The target was thioredoxin from Cytophagales: MEVKPSFQEIIQSETPVLVDFYADWCGPCQAMTPVITDFSSEMGELVKVIKINVDTNPAVASTFNVRGIPTFIVFKNGEAVSRQSGMMPVAALRSMVEPHLVK

The starting binder was a nanobody, numbered here sequentially along its chain: QVQLVESGGGSVQAGGSLRLSCAASGRTSSIYLMAWFRQAPGKERENVAVIEWRGGSTYYAESVKGRFTISRDNAKNTVYLQMNSLKPEDTAVYYCAALGTRGVISFDFDEYNYWGQGTQVTVSS

Co-folded model of the target and the binder:
């Protein structure tokens, strides 16, 4: 199973990595753009946020069994530690990462 | 609001080196990522390297890792791509791109807000 080297490197981080799986044809994904932007600004260096287009990165989407979009997966130390699909507000994204923040 | 201008492209023999530059102007304080992409004839545009504007973390495509280096000069608002040990497979139009105001890392070209016009790199065997 091949995953882009930069992606594998990033998800090994002790800092939580929130991955937003999306596609260009996905209206709800587009609606999440300002939410993701606000979330990333709020978290600053506490969380890395990455967007992955499932159409141009099918191997990554397949590896993590992404079936619906948007899907959000939190990684820490190479492991998926939280997962949720569908539109959500900043507070929900915060709840996904908060237990995993480096203290 | 951000303008990007590439330079440094050209023709070189395999094994040679080139250094590309990308000067950013305008509202450069809003830049979060700078990146290099490339597009060979008949191929999709692909990420080559990314640099986080703050902190300086760098990321590379596997095909260029160890040969290419992305860097920035904060005083000049300029990003560089040092390309060593060039191969014919590196022949492409190279594009500088920036992702503004948002703290999101992306390797997908459709997420980048600002683009230069591109510079041709040709590597002959």
């Amino acid at each position: 199973m091949e995953v882009k080297p930069s992606f594998q490197e990033i998800i090994q981080s002790e800092t939580p990595v929130l991955v937003d799986f999306y596609a260009d044809w996905c209206g709800p994904c587009q609606a999440m753009t300002p939410v993701i932007t606000d979330f990333s600004s709020e978290m600053g260096e506490l969380v890395k946020v990455i967007k992955i287009n499932v159409d141009t990165n099918p191997a990554v989407a397949s590896t993590f069994n992404v079936r619906g979009i948007p899907t959000f997966i939190v990684f820490k130390n190479g492991e998926a530690v939280s997962r949720q699909s569908g539109m959500m507000p900043v507070a929900a994204l915060r709840s996904m990462v908060e237990p995993h923040l480096v203290k | 609001q951000v303008q990007l201008v590439e330079s440094g492209g050209g023709s070189v023999q395999a094994g040679g080196s080139l250094r590309l530059s990308c000067a950013a102007s305008g509202r450069t304080s809003s830049i979060y990522l700078m990146a290099w992409f490339r597009q060979a004839p008949g191929k999709e545009r692909e990420n080559v390297a990314v640099i986080e504007w703050r902190g300086g973390s760098t990321y590379y495509a596997e095909s260029v890792k160890g040969r290419f280096t992305i860097s920035r000069d904060n005083a000049k608002n300029t990003v560089y791509l040092q390309m060593n040990s060039l191969k014919p497979e590196d022949t492409a139009v190279y594009y500088c791109a920036a992702l503004g105001t948002r703290g999101v890392i992306s390797f997908d070209f459709d997420e980048y807000n600002y683009w230069g016009q591109g510079t041709q790199v040709t590597v002959s065997s």

All structures and effects on binding were computed rather than measured, with each outcome reflecting how a prediction rated the interface.

Round 1 made p.Ile105Leu and p.Asp108Met in the binder's CDR3 loop. Ile105 had paired its backbone with target Val49 and Lys51 and rested against Ile50, while Asp108 had hydrogen-bonded to target Asn53, Thr56 and Asn57. The variant greatly underperformed its parent, the starting design, in silico. No reliable binding geometry emerged, perhaps because methionine could not replace the carboxylate's hydrogen bonds or because leucine fitted less well.

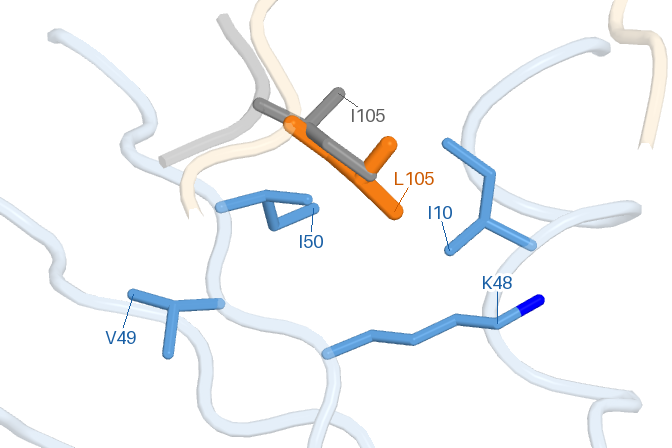
The p.Ile105Leu substitution, old side chain gray and new orange, with target Ile10, Lys48, Val49 and Ile50 in blue. These views use one predicted model apiece and draw its polar contacts as dashes; only those that persist from model to model count as bonds in the text.

Round 2 combined p.Tyr59Phe and p.Arg102Trp. Tyr59, in CDR2, had lain against target Ile10 and hydrogen-bonded to Lys48, whereas Arg102 had only grazed target Thr37. Predicted binding diminished sharply, and the binder could not be placed with confidence. Either the missing tyrosine hydroxyl or the bulky indole could have been responsible.

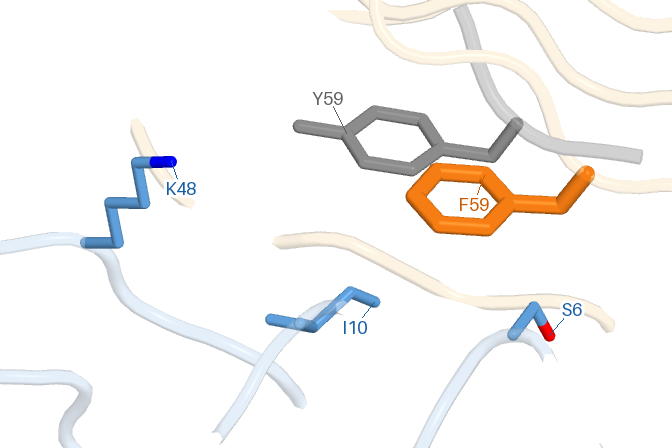
The p.Tyr59Phe substitution with target Ser6, Ile10 and Lys48.

In round 3, p.Val104Asp and p.Ile105Val altered neighbors that had together gripped the target strand from Val49 to Lys51. The pair underperformed heavily in silico, leaving no dependable model of the complex. Aspartate probably paid a price for shedding water at a packed site, and the shorter valine may have covered target Ile50 less fully.

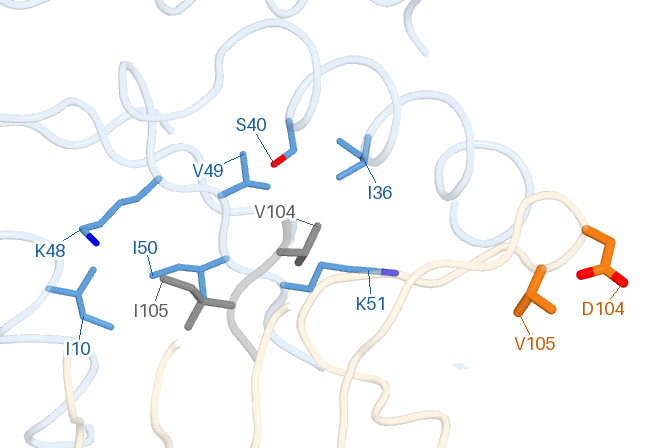
The p.Val104Asp and p.Ile105Val substitutions overlaid on the parent's pose, with target Val49, Ile50 and Lys51.

Round 4 introduced p.Ser106Trp and p.Phe107Thr. Ser106 had brushed target Lys51, and Phe107 had leaned on target Ser6 and Ile10. These changes were predicted to diminish binding greatly. The resulting placement was uncertain, but threonine plausibly offered too little nonpolar surface, while tryptophan may have crowded the strand.

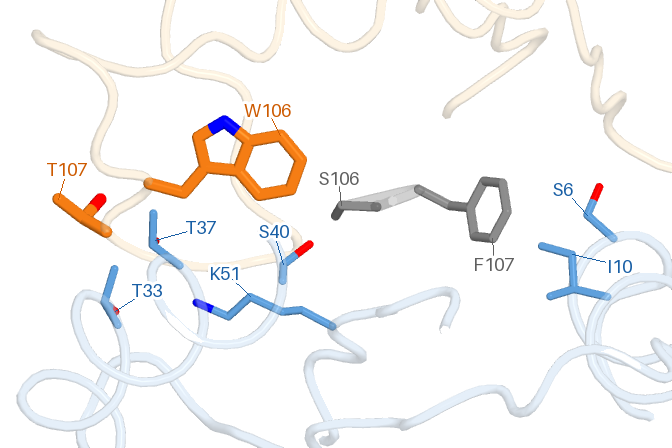
The p.Ser106Trp and p.Phe107Thr substitutions overlaid on the parent's pose, with target Ser6, Ile10 and Lys51.

Round 5 paired p.Tyr32Asn with p.Arg102Ser. Tyr32, in CDR1, had made no persistent contact, and Arg102 had just reached target Thr37. The variant roughly matched the parent in silico and was not carried forward. Asn32 remained disengaged and Ser102 skimmed target Ser40 and Ser41, suggesting that neither original side chain had contributed much.

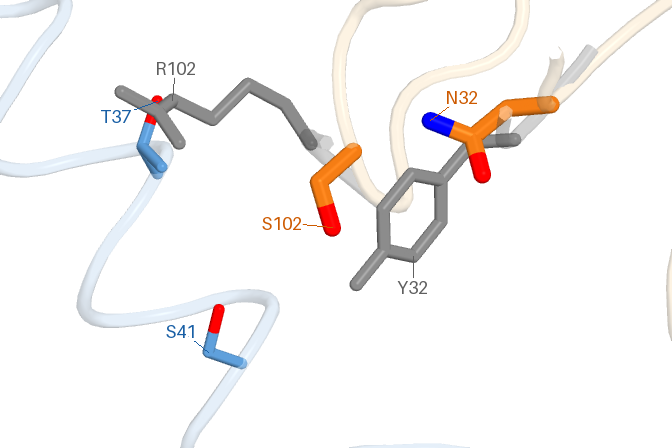
The p.Tyr32Asn and p.Arg102Ser substitutions with target Thr37 and Ser41.

Round 6 tested p.Ile105Leu with p.Phe107Tyr. Ile105 had covered target Ile50, and Phe107 had met target Ser6 and Ile10. The design underperformed in silico and yielded no trustworthy arrangement. Both substitutions were conservative, so this patch may have been sensitive to a shifted methyl branch, an added hydroxyl, or both.

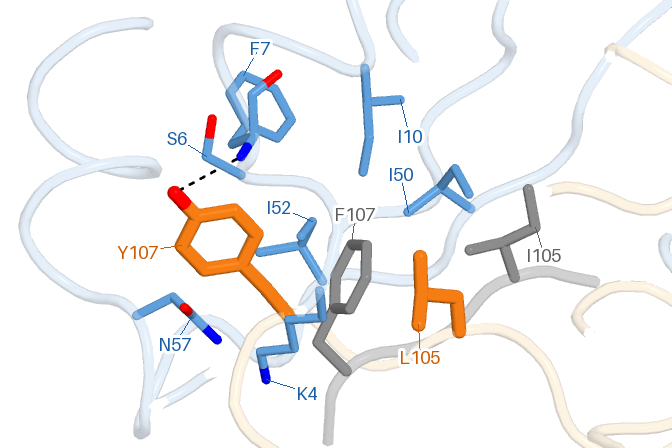
The p.Ile105Leu and p.Phe107Tyr substitutions with target Ser6, Ile10, Ile50 and Ile52.

In round 7, p.Leu33Glu accompanied p.Arg102Ser. Leu33 had lacked a regular target partner, and Arg102 had made only glancing contact with target Thr37. Computed binding fell steeply, and the binder's position became unclear. Since Ser102 had been tolerated in round 5, Glu33 was the likelier cause, possibly by disturbing the binder's own loops; no lost target contact explained it.

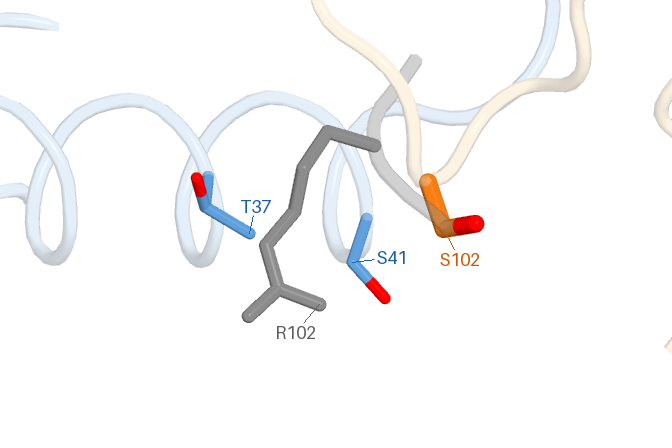
The p.Arg102Ser substitution with target Thr37 and Ser41.

Round 8 brought p.Gly55Arg and p.Asp108Glu. Gly55, in CDR2, had held no lasting contact, while Asp108 had bonded to target Asn53, Thr56 and Asn57. This variant outperformed the parent in silico and replaced it. Arg55 lay along target Lys48, and Glu108 rested on target Asn53 and Thr56, keeping the hydrogen bond to the latter. Binder Ser57 gained a hydrogen bond to target Lys48 and Phe107 reached target Ile52, although binder Asp110 and Glu111 lost their bonds to target Tyr22. The longer side chains probably improved the overall fit, but their contributions could not be separated.

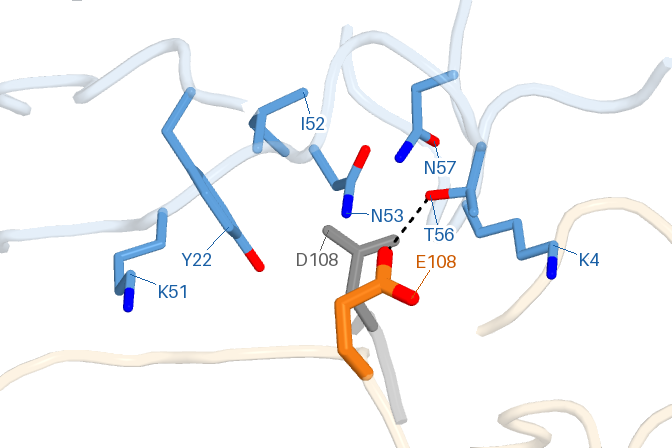
The p.Asp108Glu substitution with target Lys4, Asn53, Thr56 and Asn57.

Round 9 applied p.Arg55His and p.Val104Ile to the new parent. Arg55 had touched target Lys48, and Val104 had nestled among target Ile36, Val49 and Lys51. Binding was predicted to diminish greatly. The binder shifted: His55 scarcely reached target Glu45, Ile104 retained only target Val49, and Ile105 lost both target Ile50 and its backbone bond to Lys51. An extra methyl group may have pried the strands apart, though the loss of arginine could also have mattered.

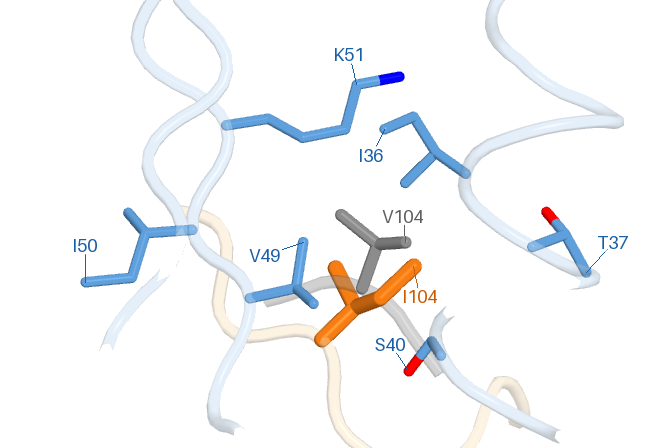
The p.Val104Ile substitution with target Ile36, Val49 and Lys51.

Round 10 joined p.Trp53Leu to the reversion p.Arg55Gly. Of the two old residues, only Arg55 had consistently met the target, at Lys48. The variant underperformed in silico. Neither replacement engaged the target, and the binder moved, with its Tyr59 replacing Ser57 as the hydrogen-bond partner of target Lys48. This was consistent with a useful role for Arg55, although Trp53 might have supported the loop internally.

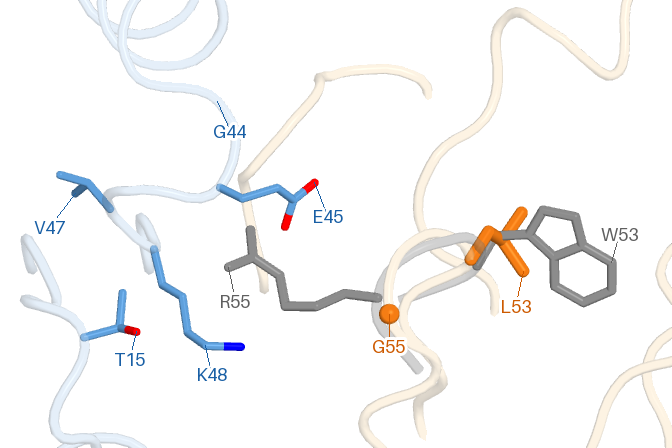
The p.Trp53Leu and p.Arg55Gly substitutions with target Glu45, Val47 and Lys48.

In round 11, the substitutions were p.Ser57Ala and p.Phe107Arg. Ser57 had hydrogen-bonded to target Lys48, and Phe107 had sat against target Ile10, Ile50 and Ile52. A large drop in predicted binding followed. The binder adopted a different orientation, with Ala57 unengaged and Arg107 against target Trp25. The isoleucine cluster presumably could not accommodate a charge in place of a phenyl ring.

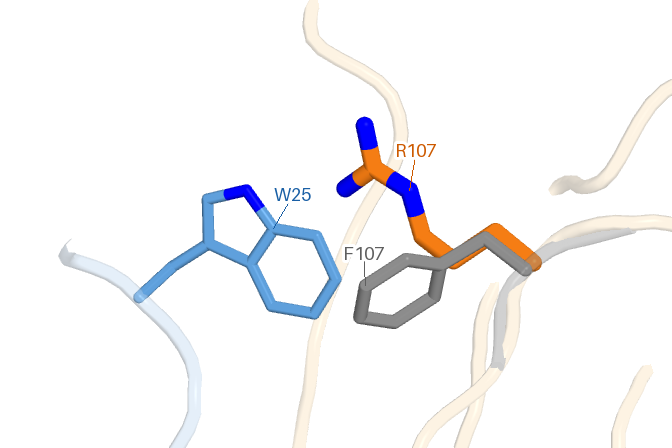
The p.Phe107Arg substitution with target Trp25, the parent overlaid on the new pose.

Round 12 made p.Glu108Leu and p.Asp110Glu. Glu108 had contacted target Asn53 and Thr56, while Asp110 had sat near the similarly charged target Asp24. In silico, the variant underperformed by a wide margin and settled into no credible pose. Leucine could not supply a side-chain hydrogen bond, and Glu110 probably preserved the repulsion.

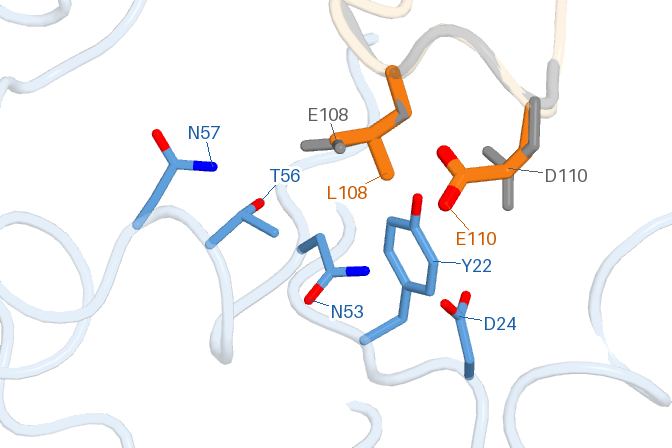
The p.Glu108Leu and p.Asp110Glu substitutions overlaid on the parent's pose, with target Asp24, Asn53 and Thr56.

Round 13 combined p.Gly103Pro and p.Asp110Asn. The Gly103 backbone had hydrogen-bonded to target Ser40, and Asp110 had faced target Asp24. The pair was predicted to boost binding greatly, and the variant became the parent. Pro103 kept the backbone bond while pressing against target Ser40 and Ser41, Asn110 hydrogen-bonded to target Asp24, and Tyr59 regained its bond to target Lys48. Proline likely stiffened the loop, and the neutral amide apparently turned a repulsion into an attraction. Either could have dominated.

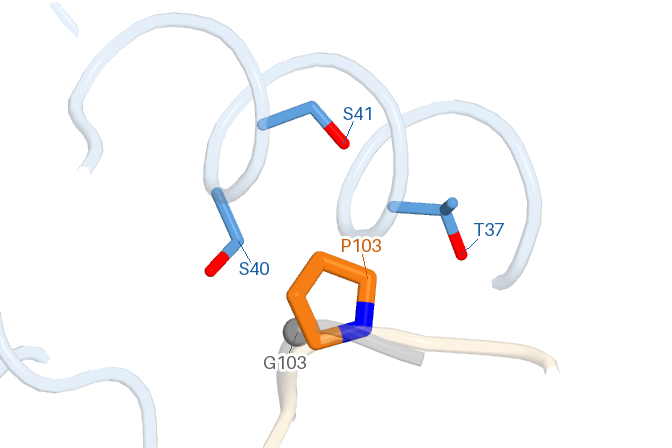
The p.Gly103Pro substitution with target Thr37, Ser40 and Ser41.

Round 14 introduced p.Arg55Tyr and p.Asn110Phe. Arg55 had lain against target Lys48 despite their shared charge, and Asn110 had bonded to target Asp24. Modelled binding diminished severely, with no well-defined complex. Phenylalanine would have left the target carboxylate without its hydrogen-bond donor, and tyrosine may have lacked arginine's flexible reach.

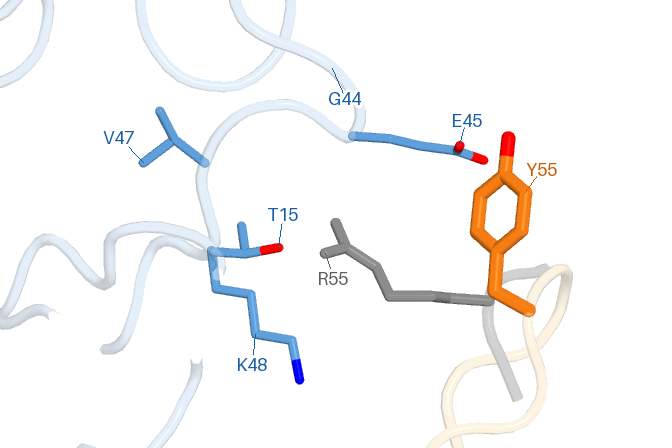
The p.Arg55Tyr substitution overlaid on the parent's pose, with target Glu45, Val47 and Lys48.

In round 15, p.Tyr59Leu and p.Phe107Tyr changed two rings that had both rested on target Pro5 and Ile10, with Tyr59 also bonding to target Lys48. The variant strongly underperformed in silico, and its contacts could not be assigned reliably. Leucine sacrificed both ring and hydroxyl, while Tyr107 may have pushed a polar group into nonpolar surroundings.

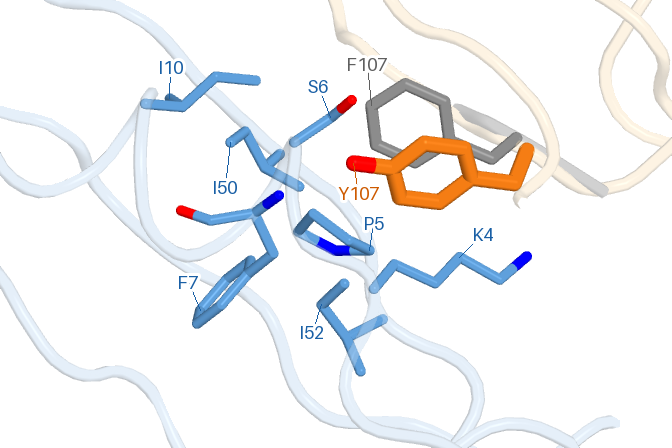
The p.Phe107Tyr substitution with target Pro5, Ile10, Ile50 and Ile52.

Round 16 tested p.Val104Asp with p.Asn110Arg. Val104 had fitted against target Val49 and Lys51, and Asn110 had partnered target Asp24. Predicted binding was much diminished. Asp104 kept those neighbors but lay near the negative target Asp20, while Arg110 hardly met target Asp24. Binder Glu52 lost its salt bridge to target Lys48, and Pro103 its bond to target Ser40. New contacts, including a salt bridge from binder Arg102 to target Asp20, evidently did not compensate. Opposite charges nearby seemed insufficient without a suitable fit.

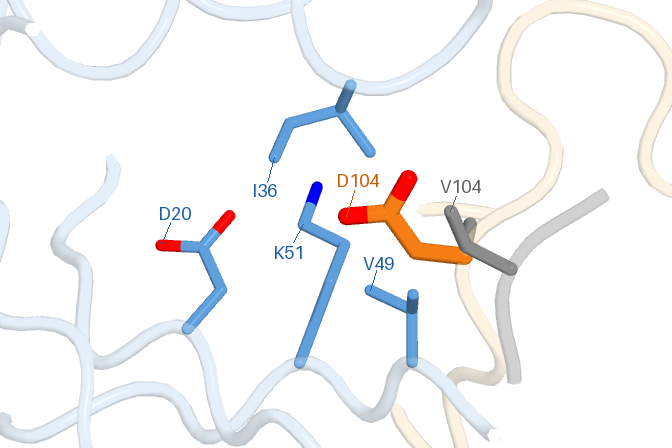
The p.Val104Asp substitution with target Asp20, Ile36, Val49 and Lys51.

Round 17 paired p.Glu52Trp with p.Ile105Ser. Binder Glu52 had formed a salt bridge with target Lys48, and Ile105 had run alongside target Val49 to Lys51. The design underperformed drastically in silico, and no convincing docking remained. Losing the charge pair, the nonpolar cover over target Ile50, or both probably loosened the hold on this strand.

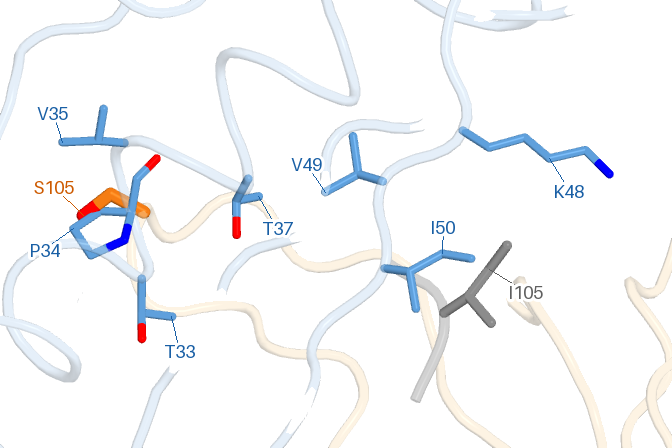
The p.Ile105Ser substitution overlaid on the parent's pose, with target Lys48, Val49 and Ile50.

Round 18 made p.Thr101Gly and p.Arg102Ser. Thr101 had grazed target Thr37, and in this parent Arg102 had stood near the positive target Lys51. The variant outperformed the parent in silico and was kept. Gly101 still only brushed target Thr37, but Ser102 settled against it with a hydrogen bond, and Glu108 gained a salt bridge to target Lys4. Relief of charge repulsion may have helped. Because Ser102 had brought no evident gain earlier, any benefit probably depended on Gly101 or on the substitutions inherited since.

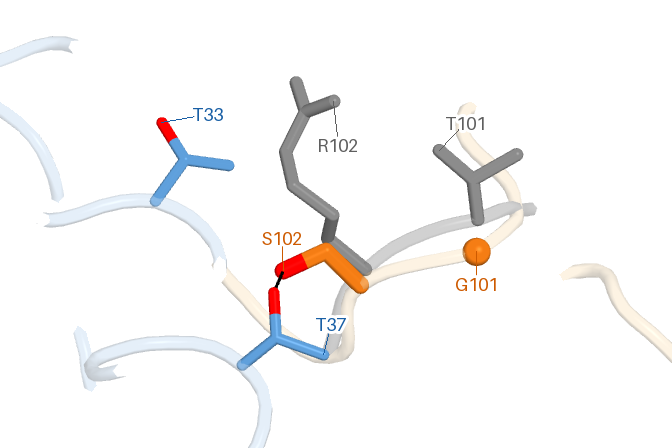
The p.Thr101Gly and p.Arg102Ser substitutions with target Thr33 and Thr37.

That variant was the best overall and far outperformed the starting nanobody in silico. It carried p.Gly55Arg, p.Thr101Gly, p.Arg102Ser, p.Gly103Pro, p.Asp108Glu and p.Asp110Asn.

Its sequence was: QVQLVESGGGSVQAGGSLRLSCAASGRTSSIYLMAWFRQAPGKERENVAVIEWRRGSTYYAESVKGRFTISRDNAKNTVYLQMNSLKPEDTAVYYCAALGGSPVISFEFNEYNYWGQGTQVTVSS

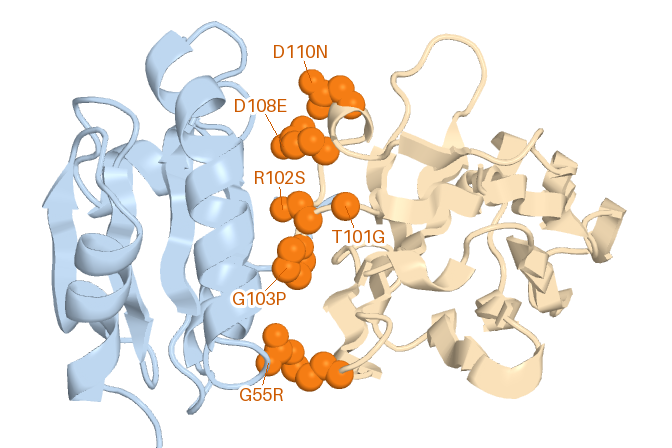
The final complex, with the target pale blue, the binder pale orange and side chains differing from the start as orange spheres.

For this target, the predictions favored a CDR3 that paired its backbone with the target strand from Val49 to Lys51 and presented closely fitting nonpolar side chains: Val104, Ile105 and Phe107. Binder Tyr59 shared target Pro5 and Ile10 with Phe107 and offered a hydroxyl to target Lys48. Around this core, the preferred binder residues were a long Arg55 reaching the backbone of target Glu45 and Val47, a compact Gly101, Ser102 and Pro103 along the target helix from Thr37 to Ser41, an acidic Glu108 for target Lys4 and Thr56, and a neutral donor, Asn110, for target Asp24. Framework contacts, including binder Lys65 with target Glu9, extended the interface but went untested.

Since substitutions came in pairs, individual preferences remained inferences. With that caution, the predictions argued against charge at binder positions 104 and 107, even modest reshaping of 59, 104, 105 or 107, nonpolar residues at 108, and charged or bulky ones at 110.